# Shaping a nanobody against a peptidylprolyl isomerase

A tryptophan set in a helix was the most distinctive residue of the site on this target, a eukaryotic peptidylprolyl isomerase. The site also included aromatic and aliphatic side chains on strands, and loops rich in glycine. The binder was a nanobody of 125 residues, with the usual recognition loops CDR1, CDR2 and CDR3.

Target sequence: MWYIEILDAVPADECVTAEAGDFVSVHYRGQILDGMPFDNSYDRGQPIAFKLGSGQVIEGWDQGILGMCIGEKRKLTIPHELGYGEQGIGPIPPKATLIFYTELVDIGGKTKEKKIVRDEL

Starting nanobody: EVQLVESGGGLVEAGGSLRLSCVASGLDFLRYVMAWFRQVPGQEREFVSHIANIFGLTYYADSVKGRFTISRDNAKNAMYLQMNELKPDDTAVYYCAAADLRDYYRLLGGEAAFWGQGTQVTVSS

A model of the two together, with the target as the first chain:
């Protein structure tokens, strides 16, 4: 059961889009489907940063964050095949479906100001 | 070439503390679940702890839970193990290990893509 739900959209003309190879900064809350939360970046006060599409995060994140606009929020429902699989990891049990609430905070080298400057030209 | 280099081992009295470090080079550190294992001569290698890059996911063997803390500093390509309330049973060679996030399940079977050379921890009674 894989799907992406946009929770807080950004207008298309204001969208600075995350692409494969970008360094993205993402705030998130993660939990097991119908289960316990296992992490929350907001409580730590810092988003996590990684290179999108490079395997630095689980496959469900590499696919689910692709195409997000800066400021967009998404709910990702990630089947275990795109998460931590039949083995699990740490507090995540085998074959767990994961729910992530994500917010794209920033893309390195890309900002809404770059889009705004382009529109002024 | 990938290298994992452990440091921080030594001789300590029971109840004491040590902090182990593992510095990685030649790999994309963020792609790896990092782990500590330990081995007493003549025994099988024993899992101690692992830490994933994302989501702050840590896991500990029951024998060290509450006493040991794993952490990583991705900017320094480093992983650490803070060992408190050390017991003679903690005496072992401690190994740094790395498994790709897509193959991390191999750690559960005691396998990793890369291993360090180990650092000796000796806890005297």
């Amino acid at each position: 059961m894989w799907y992406i739900e946009i929770l807080d959209a950004v207008p298309a003309d204001e969208c600075v889009t995350a692409e494969a190879g970008d360094f993205v900064s993402v705030h998130y809350r993660g939990q097991i489907l119908d289960g316990m939360p296992f992490d929350n970046s907001y409580d730590r006060g810092q988003p996590i940063a990684f290179k999108l599409g490079s395997g630095q995060v689980i496959e469900g994140w590499d696919q689910g964050i692709l195409g997000m606009c800066i400021g967009e929020k998404r709910k990702l429902t990630i089947p275990h095949e795109l998460g931590y699989g039949e083995q699990g990891i740490g507090p995540i049990p085998p074959k767990a479906t994961l729910i992530f609430y994500t917010e794209l905070v920033d893309i390195g080298g890309k900002t809404k100001e770059k889009k705004i400057v382009r529109d002024e030209l | 070439e990938v290298q994992l280099v452990e440091s921080g081992g030594g001789l300590v009295e029971a109840g004491g503390s040590l902090r182990l470090s593992c510095v990685a080079s030649g790999l994309d550190f963020l792609r790896y679940v990092m782990a500590w294992f330990r081995q007493v001569p003549g025994q099988e290698r024993e899992f101690v702890s692992h830490i994933a890059n994302i989501f702050g996911l840590t896991y500990y063997a029951d024998s060290v839970k509450g006493r040991f803390t794993i952490s990583r500093d991705n900017a320094k390509n480093a992983m650490y193990l803070q060992m408190n309330e050390l017991k003679p049973d903690d005496t072992a060679v401690y190994y740094c290990a790395a498994a790709d996030l897509r193959d991390y399940y191999r750690l559960l079977g005691g396998e990793a893509a890369f291993w360090g050379q180990g650092t000796q921890v000796t806890v005297s009674s």

Residues were numbered sequentially along each chain, without an antibody numbering scheme. All structures and effects on binding were computed rather than measured. At each step, a script made substitutions in the baseline, meaning the best design so far.

## Step 1. Positions 55 and 57

The variant with tryptophan in place of Phe55 and phenylalanine in place of Leu57 was predicted to bind less tightly than the starting baseline. Both substitutions enlarged hydrophobic side chains in CDR2. Neither the start nor the variant could be placed reliably on the target, so contacts offered no explanation. The pair was dropped.

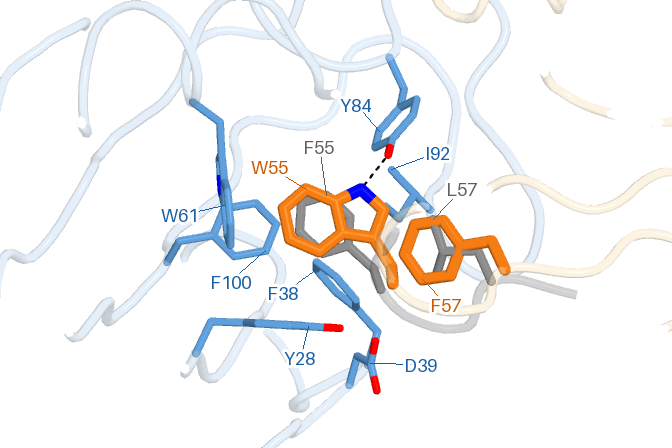
Tryptophan in place of Phe55 and phenylalanine in place of Leu57, with old side chains gray, new ones orange and target residues, including Phe38, Trp61 and Tyr84, blue. Here and below, any dashes link polar atoms that lie close in one sampled model; the text counts only contacts that most of the models share.

## Step 2. Positions 33 and 54

The bottom line on isoleucine in place of Val33 and valine in place of Ile54 was essentially unaffected predicted binding. This variant did adopt a defined position, with Ile33 of CDR1 against target Ile89 and Val54 of CDR2 against target Ile48 and Val57. These plausible hydrophobic contacts brought no clear advantage, and the start remained the baseline.

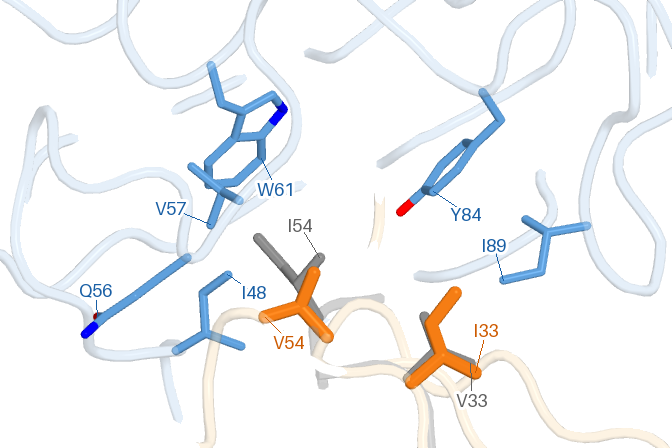
Isoleucine in place of Val33 and valine in place of Ile54, with target Ile48, Val57 and Ile89.

## Step 3. Positions 53, 54 and 57

With arginine in place of Asn53, tryptophan in place of Ile54 and isoleucine in place of Leu57, recognition of the target was expected to deteriorate. CDR2 gained bulk and a positive charge, but without a trustworthy complex before or after, the cause stayed unknown. None was kept.

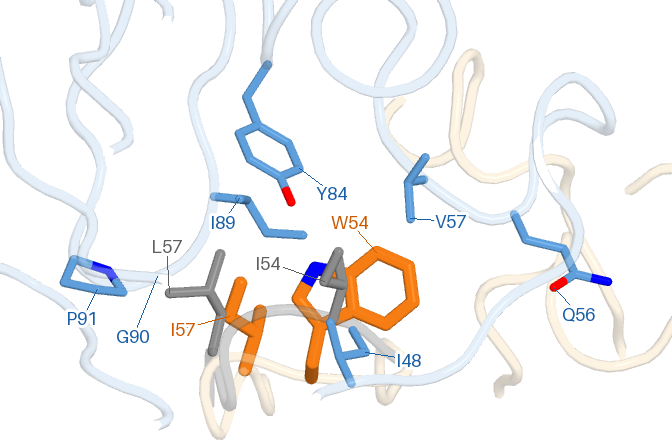
Tryptophan in place of Ile54 and isoleucine in place of Leu57, with target Ile48, Val57 and Ile89.

## Step 4. Positions 54 and 56

With phenylalanine in place of Ile54 and alanine in place of Gly56, predicted binding improved greatly. The complex became well defined, with Phe54 lying against target Ile48 and Phe50 on a strand and target Val57 on a loop. Ala56 only grazed target Asp39.

An aromatic ring probably suited this hydrophobic patch, while alanine may have stiffened CDR2, since it allows fewer backbone conformations than glycine. Their contributions could not be separated, and both entered the baseline.

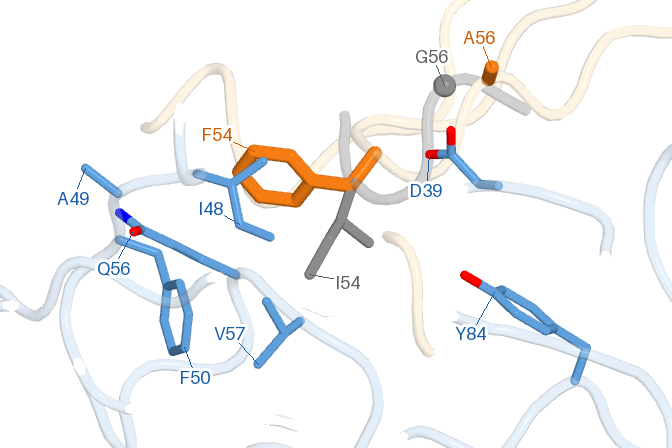
Phenylalanine in place of Ile54 and alanine in place of Gly56, with target Asp39, Ile48, Phe50 and Val57.

## Step 5. Position 55

Introduced into the baseline, asparagine in place of Phe55 produced a large loss in predicted binding. Phe55 had nestled among the target's aromatic Tyr28, Phe38, Trp61 and Phe100, and the variant had no reliable placement. A small polar amide presumably could not fill this nonpolar pocket. The substitution was rejected, but because it came alone, it directly showed the importance of position 55.

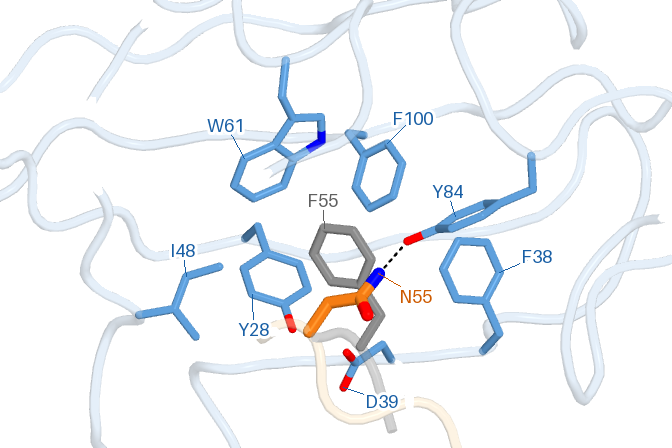
Asparagine in place of Phe55, with target Tyr28, Phe38, Trp61 and Phe100.

## Step 6. Positions 28 and 53

The variant with serine in place of Asp28 and isoleucine in place of Asn53 was predicted to bind far less tightly than the baseline. Asp28 of CDR1 had hydrogen-bonded to target Gln56, and Asn53 of CDR2 to that residue's backbone. Afterwards the complex was uncertain. Serine has less reach and isoleucine's side chain cannot hydrogen-bond, so either might have loosened the hold on this loop. Both were discarded.

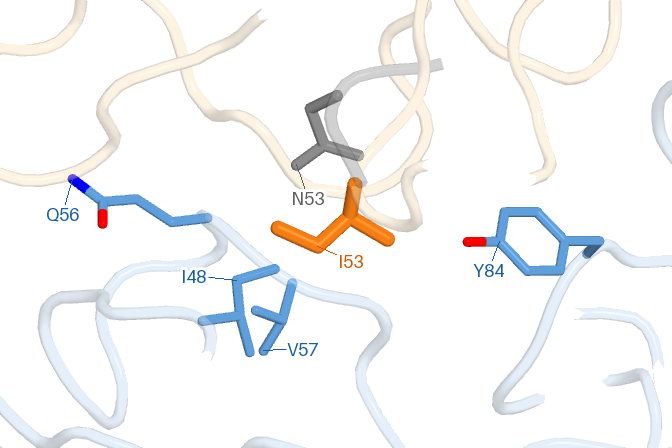
Isoleucine in place of Asn53, with target Gln56 and Val57.

## Step 7. Positions 54 and 55

The verdict on isoleucine in place of Phe54 and glycine in place of Phe55 was much poorer predicted binding. One ring had covered the patch around target Ile48, and the other had occupied the pocket at target Trp61. Without them, no dependable arrangement emerged. Lost hydrophobic burial was the likely cause, in keeping with step 5, and the baseline kept both rings.

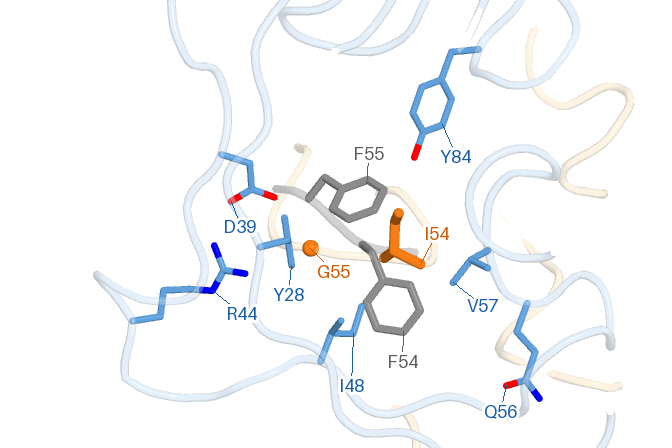
Isoleucine in place of Phe54 and glycine in place of Phe55, with target Tyr28, Ile48 and Val57.

## Step 8. Positions 30 and 102

With glycine in place of Leu30 and lysine in place of Arg102, recognition was expected to deteriorate sharply. Leu30 of CDR1 had rested on target Gln56. Arg102 of CDR3 had formed salt bridges with target Glu59 and Asp62 and a hydrogen bond to the backbone of target Val57.

The variant could not be positioned reliably and was dropped. Glycine removed a side chain, whereas lysine preserved the charge in a different shape, but this step could not apportion the loss.

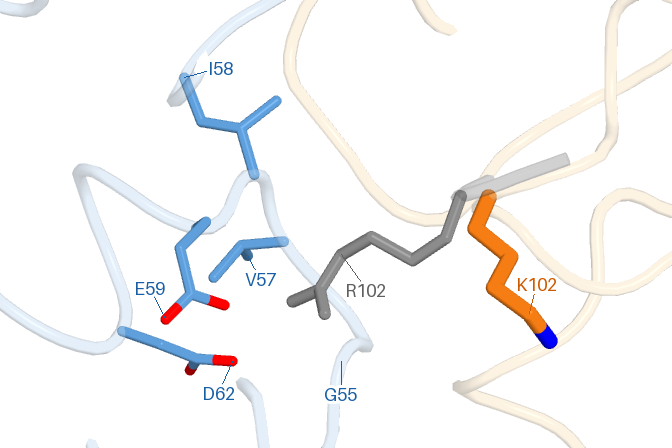
Lysine in place of Arg102, with target Val57, Glu59 and Asp62.

## Step 9. Positions 28, 53 and 104

With glycine in place of Asp28, valine in place of Asn53 and tryptophan in place of Tyr104, modelled binding deteriorated greatly. Tyr104 of CDR3 had hydrogen-bonded to the backbone of target Tyr84 and Gly88 and lain against target Gly88 and Ile89. The other two had held target Gln56. Polar attachments to separate parts of the site were probably lost together, although the new complex was too uncertain to inspect. The baseline stood.

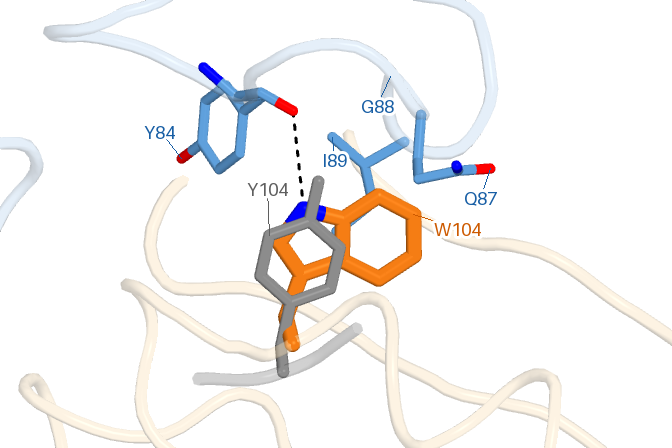
Tryptophan in place of Tyr104, with target Tyr84, Gly88 and Ile89.

## Step 10. Positions 59, 102 and 108

Introduced together, threonine in place of Tyr59, lysine in place of Arg102 and arginine in place of Leu108 produced a gain in predicted binding. In CDR2, Tyr59 had leaned on target Gly90, whereas Thr59 hydrogen-bonded to its backbone. In CDR3, Arg108 lay against target Gln87, which leucine had only brushed, and the backbone of binder Tyr105 gained a hydrogen bond to that glutamine.

Lys102 kept no lasting target contact, and binder Phe55 lost touch with target Phe38. A better fit along the target's Gln87 loop apparently outweighed these losses, and all three substitutions were carried forward. The salt bridges were thus dispensable here, which cast suspicion on Gly30 in the step 8 variant.

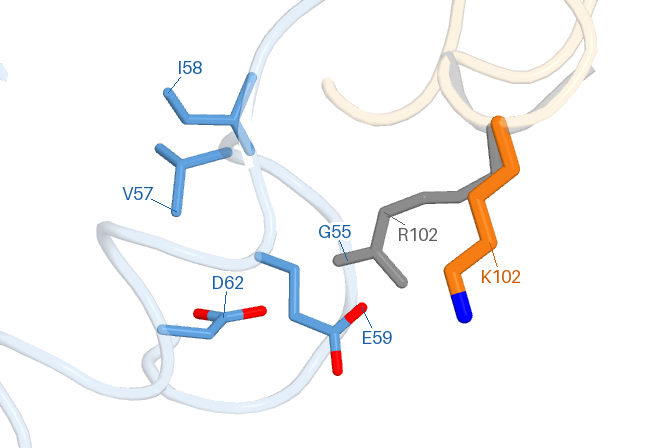
Lysine in place of Arg102, with target Val57, Ile58, Glu59 and Asp62.

## Step 11. Positions 30, 31 and 104

The variant with tyrosine in place of Leu30, glutamine in place of Arg31 and valine in place of Tyr104 was predicted to bind far less tightly than the baseline. Leu30 and Arg31 had both contacted target Gln56, and Arg31 had hydrogen-bonded to the backbone of target Ser54. Valine lacked the reach and hydroxyl of Tyr104, a plausible contributor to the loss. The variant had no settled placement and was set aside.

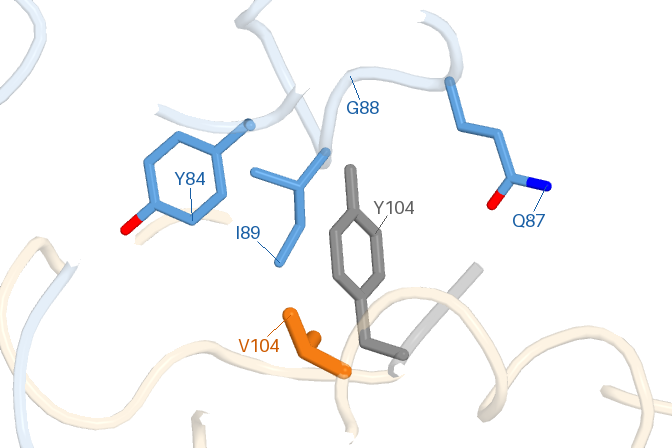
Valine in place of Tyr104, with target Tyr84, Gly88 and Ile89.

## Step 12. Positions 30 and 105

The bottom line on valine in place of Leu30 and alanine in place of Tyr105 was much poorer predicted binding. Val30 still touched target Gln56, and Ala105 still touched target Gln87. However, the backbone hydrogen bond from position 105 disappeared, and binder Leu101 lost contact with target Ile58. The smaller side chains may have supported the loops less well, with effects beyond their own positions. Neither was retained.

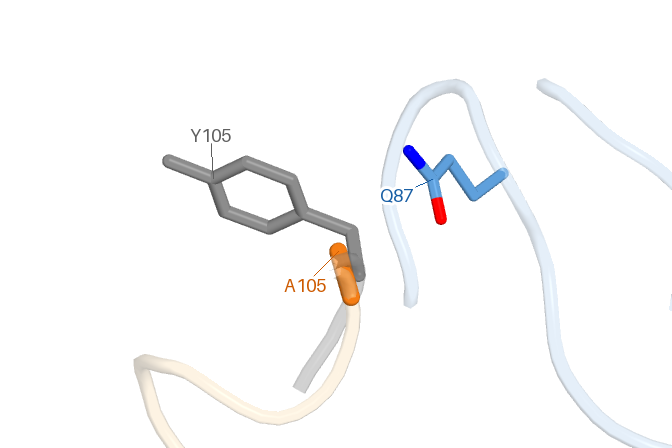
Alanine in place of Tyr105, with target Gln87.

## Step 13. Position 105

With proline in place of Tyr105, recognition was expected to deteriorate. Contact with target Gln87 survived, but the backbone hydrogen bond again vanished. Proline has no amide hydrogen to donate, yet the alanine variant had lost the bond too, so tyrosine may have helped by holding the backbone in a suitable position. Tyr105 stayed.

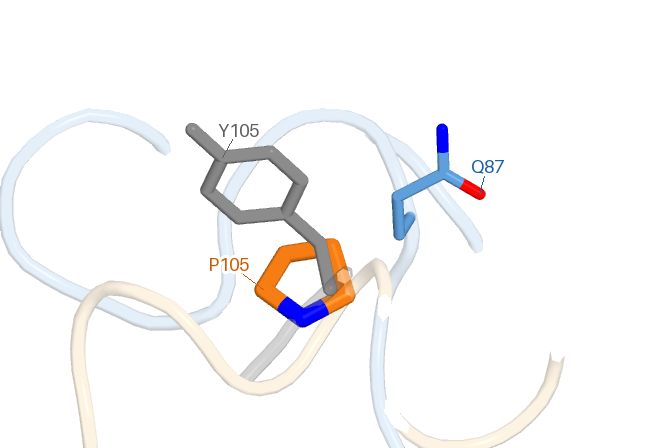
Proline in place of Tyr105, with target Gln87.

## Step 14. Positions 31 and 108

With histidine in place of Arg31 and asparagine in place of Arg108, computed binding deteriorated. His31 preserved the bond to the backbone of target Ser54 but rested on target Gly55 instead of Gln56. Asn108 scarcely reached target Gln87, and binder Tyr105 lost its hydrogen bond there, although binder Phe55 regained target Phe38. A weaker hold on Gln87 was again a possible cause, and the pair was rejected.

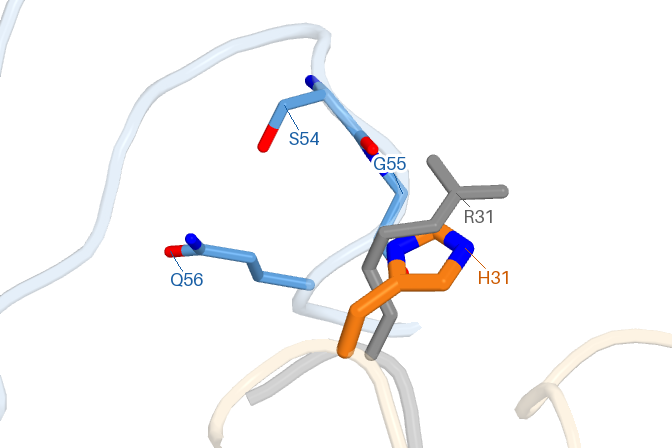
Histidine in place of Arg31, with target Ser54, Gly55 and Gln56.

## Step 15. Positions 101, 104 and 105

Introduced into the baseline, alanine in place of Leu101, methionine in place of Tyr104 and tryptophan in place of Tyr105 produced a large predicted loss in binding. Leu101 had covered target Val57 and Ile58, while the tyrosines had engaged target Tyr84 and the loop after it. No reliable complex remained. Reduced hydrophobic contact, a missing hydroxyl and added bulk could each have unsettled CDR3, and none of the substitutions was kept.

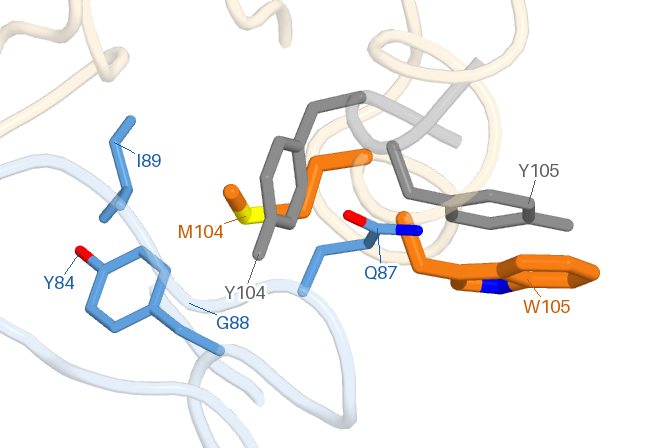
Methionine in place of Tyr104 and tryptophan in place of Tyr105, with target Tyr84, Gln87, Gly88 and Ile89.

## Step 16. Positions 28 and 58

The variant with asparagine in place of Asp28 and aspartate in place of Thr58 was predicted to bind far less tightly than the baseline. Asn28 still hydrogen-bonded to target Gln56. Thr58 of CDR2 had skimmed target Gly90 and Pro91, and Asp58 skimmed only the glycine. Such small contact changes did not explain so large a loss. The baseline was unchanged.

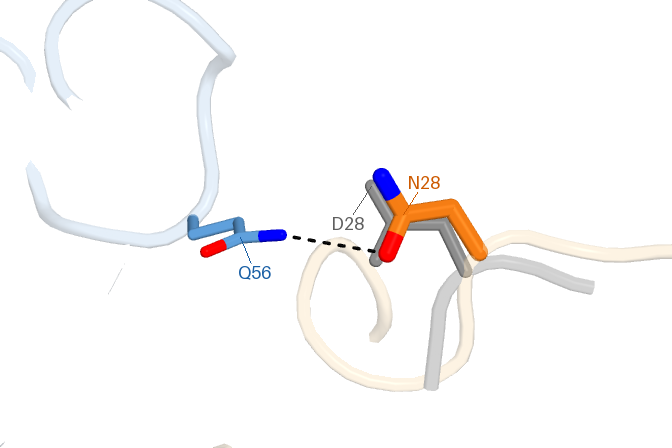
Asparagine in place of Asp28, with target Gln56.

## Step 17. Positions 54, 57 and 59

The verdict on tryptophan in place of Phe54, tyrosine in place of Leu57 and proline in place of Thr59 was much poorer predicted binding. Phe54 had covered its hydrophobic patch, Leu57 had fitted among target Phe38, Tyr84, Ile89, Pro91 and Ile92, and Thr59 had bonded to target Gly90.

The variant lacked a credible placement and was dropped. The larger rings may have crowded the site, consistent with steps 1 and 3, or proline may have disrupted the hydrogen bond. None of these substitutions was tested alone.

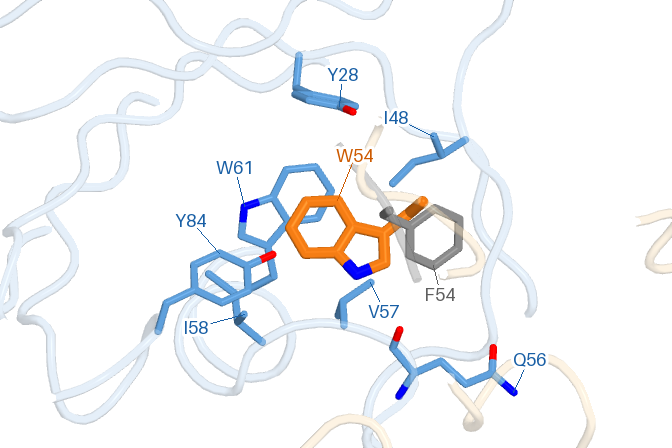
Tryptophan in place of Phe54, with target Ile48, Val57 and Trp61.

## Step 18. Position 113

With aspartate in place of Ala113, recognition of the target was expected to improve. Neither residue at this CDR3 position made a persistent target contact, and the only change elsewhere was that binder Arg31 lost its hydrogen bond to the backbone of target Ser54. The contacts therefore did not explain the gain, though an indirect effect on loop shape was conceivable. Asp113 joined the baseline.

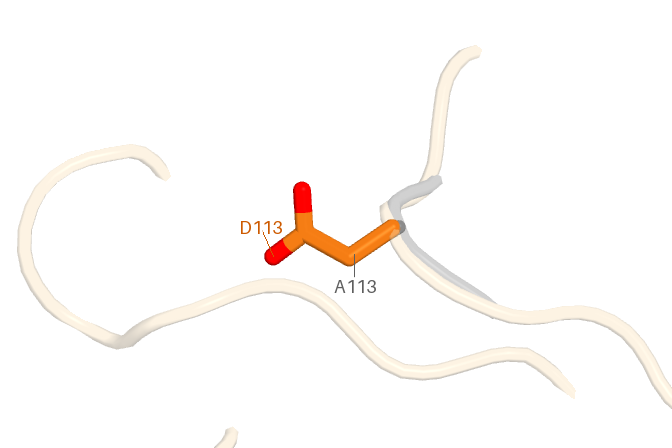
Aspartate in place of Ala113, with no target residue near enough to be drawn.

## What the target favored

The best design came from step 18 and carried Phe54, Ala56, Thr59, Lys102, Arg108 and Asp113. It was predicted to bind far better than the start, through a confidently modelled interface.

Final nanobody: EVQLVESGGGLVEAGGSLRLSCVASGLDFLRYVMAWFRQVPGQEREFVSHIANFFALTTYADSVKGRFTISRDNAKNAMYLQMNELKPDDTAVYYCAAADLKDYYRLRGGEADFWGQGTQVTVSS

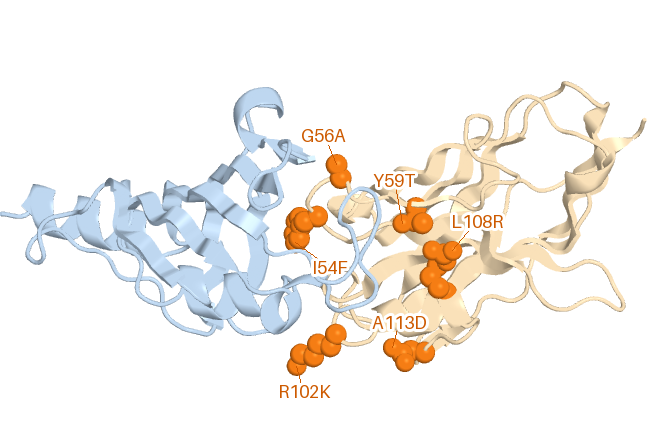
The whole final complex, with the target pale blue, the binder pale orange and side chains that differ from the start as orange spheres.

The predictions favored a hydrophobic core supplied by CDR2. Binder Phe55, whose importance was tested directly, finished among target Tyr28, Ile48, Trp61, Tyr84 and Phe100. Beside it, the preferred binder had phenylalanine at 54, paired with alanine at 56, and leucine at 57. Binder Leu101 extended the nonpolar contact to target Val57 and Ile58, and binder His50 rested on target Ile89.

Around that core, the predictions favored hydrogen bonds and close contact with the target's loops. The binder's polar Asp28 and Asn53, supported by Leu30 and Arg31, held target Gln56. Its hydroxyl-bearing Thr59 and Tyr104 bonded to the target backbone, while its aromatic Tyr105 and long Arg108 engaged target Gln87. Salt bridges from position 102 were not required, and aspartate at 113 helped without steady contact.

The clearest things to avoid were a small polar residue at binder position 55 and proline at 105. On the weaker evidence of combined substitutions, the predictions also disfavored tryptophan at 54 or 55, aromatic rings at 57, smaller side chains at 30, and replacement of Asp28, Asn53 or Tyr104.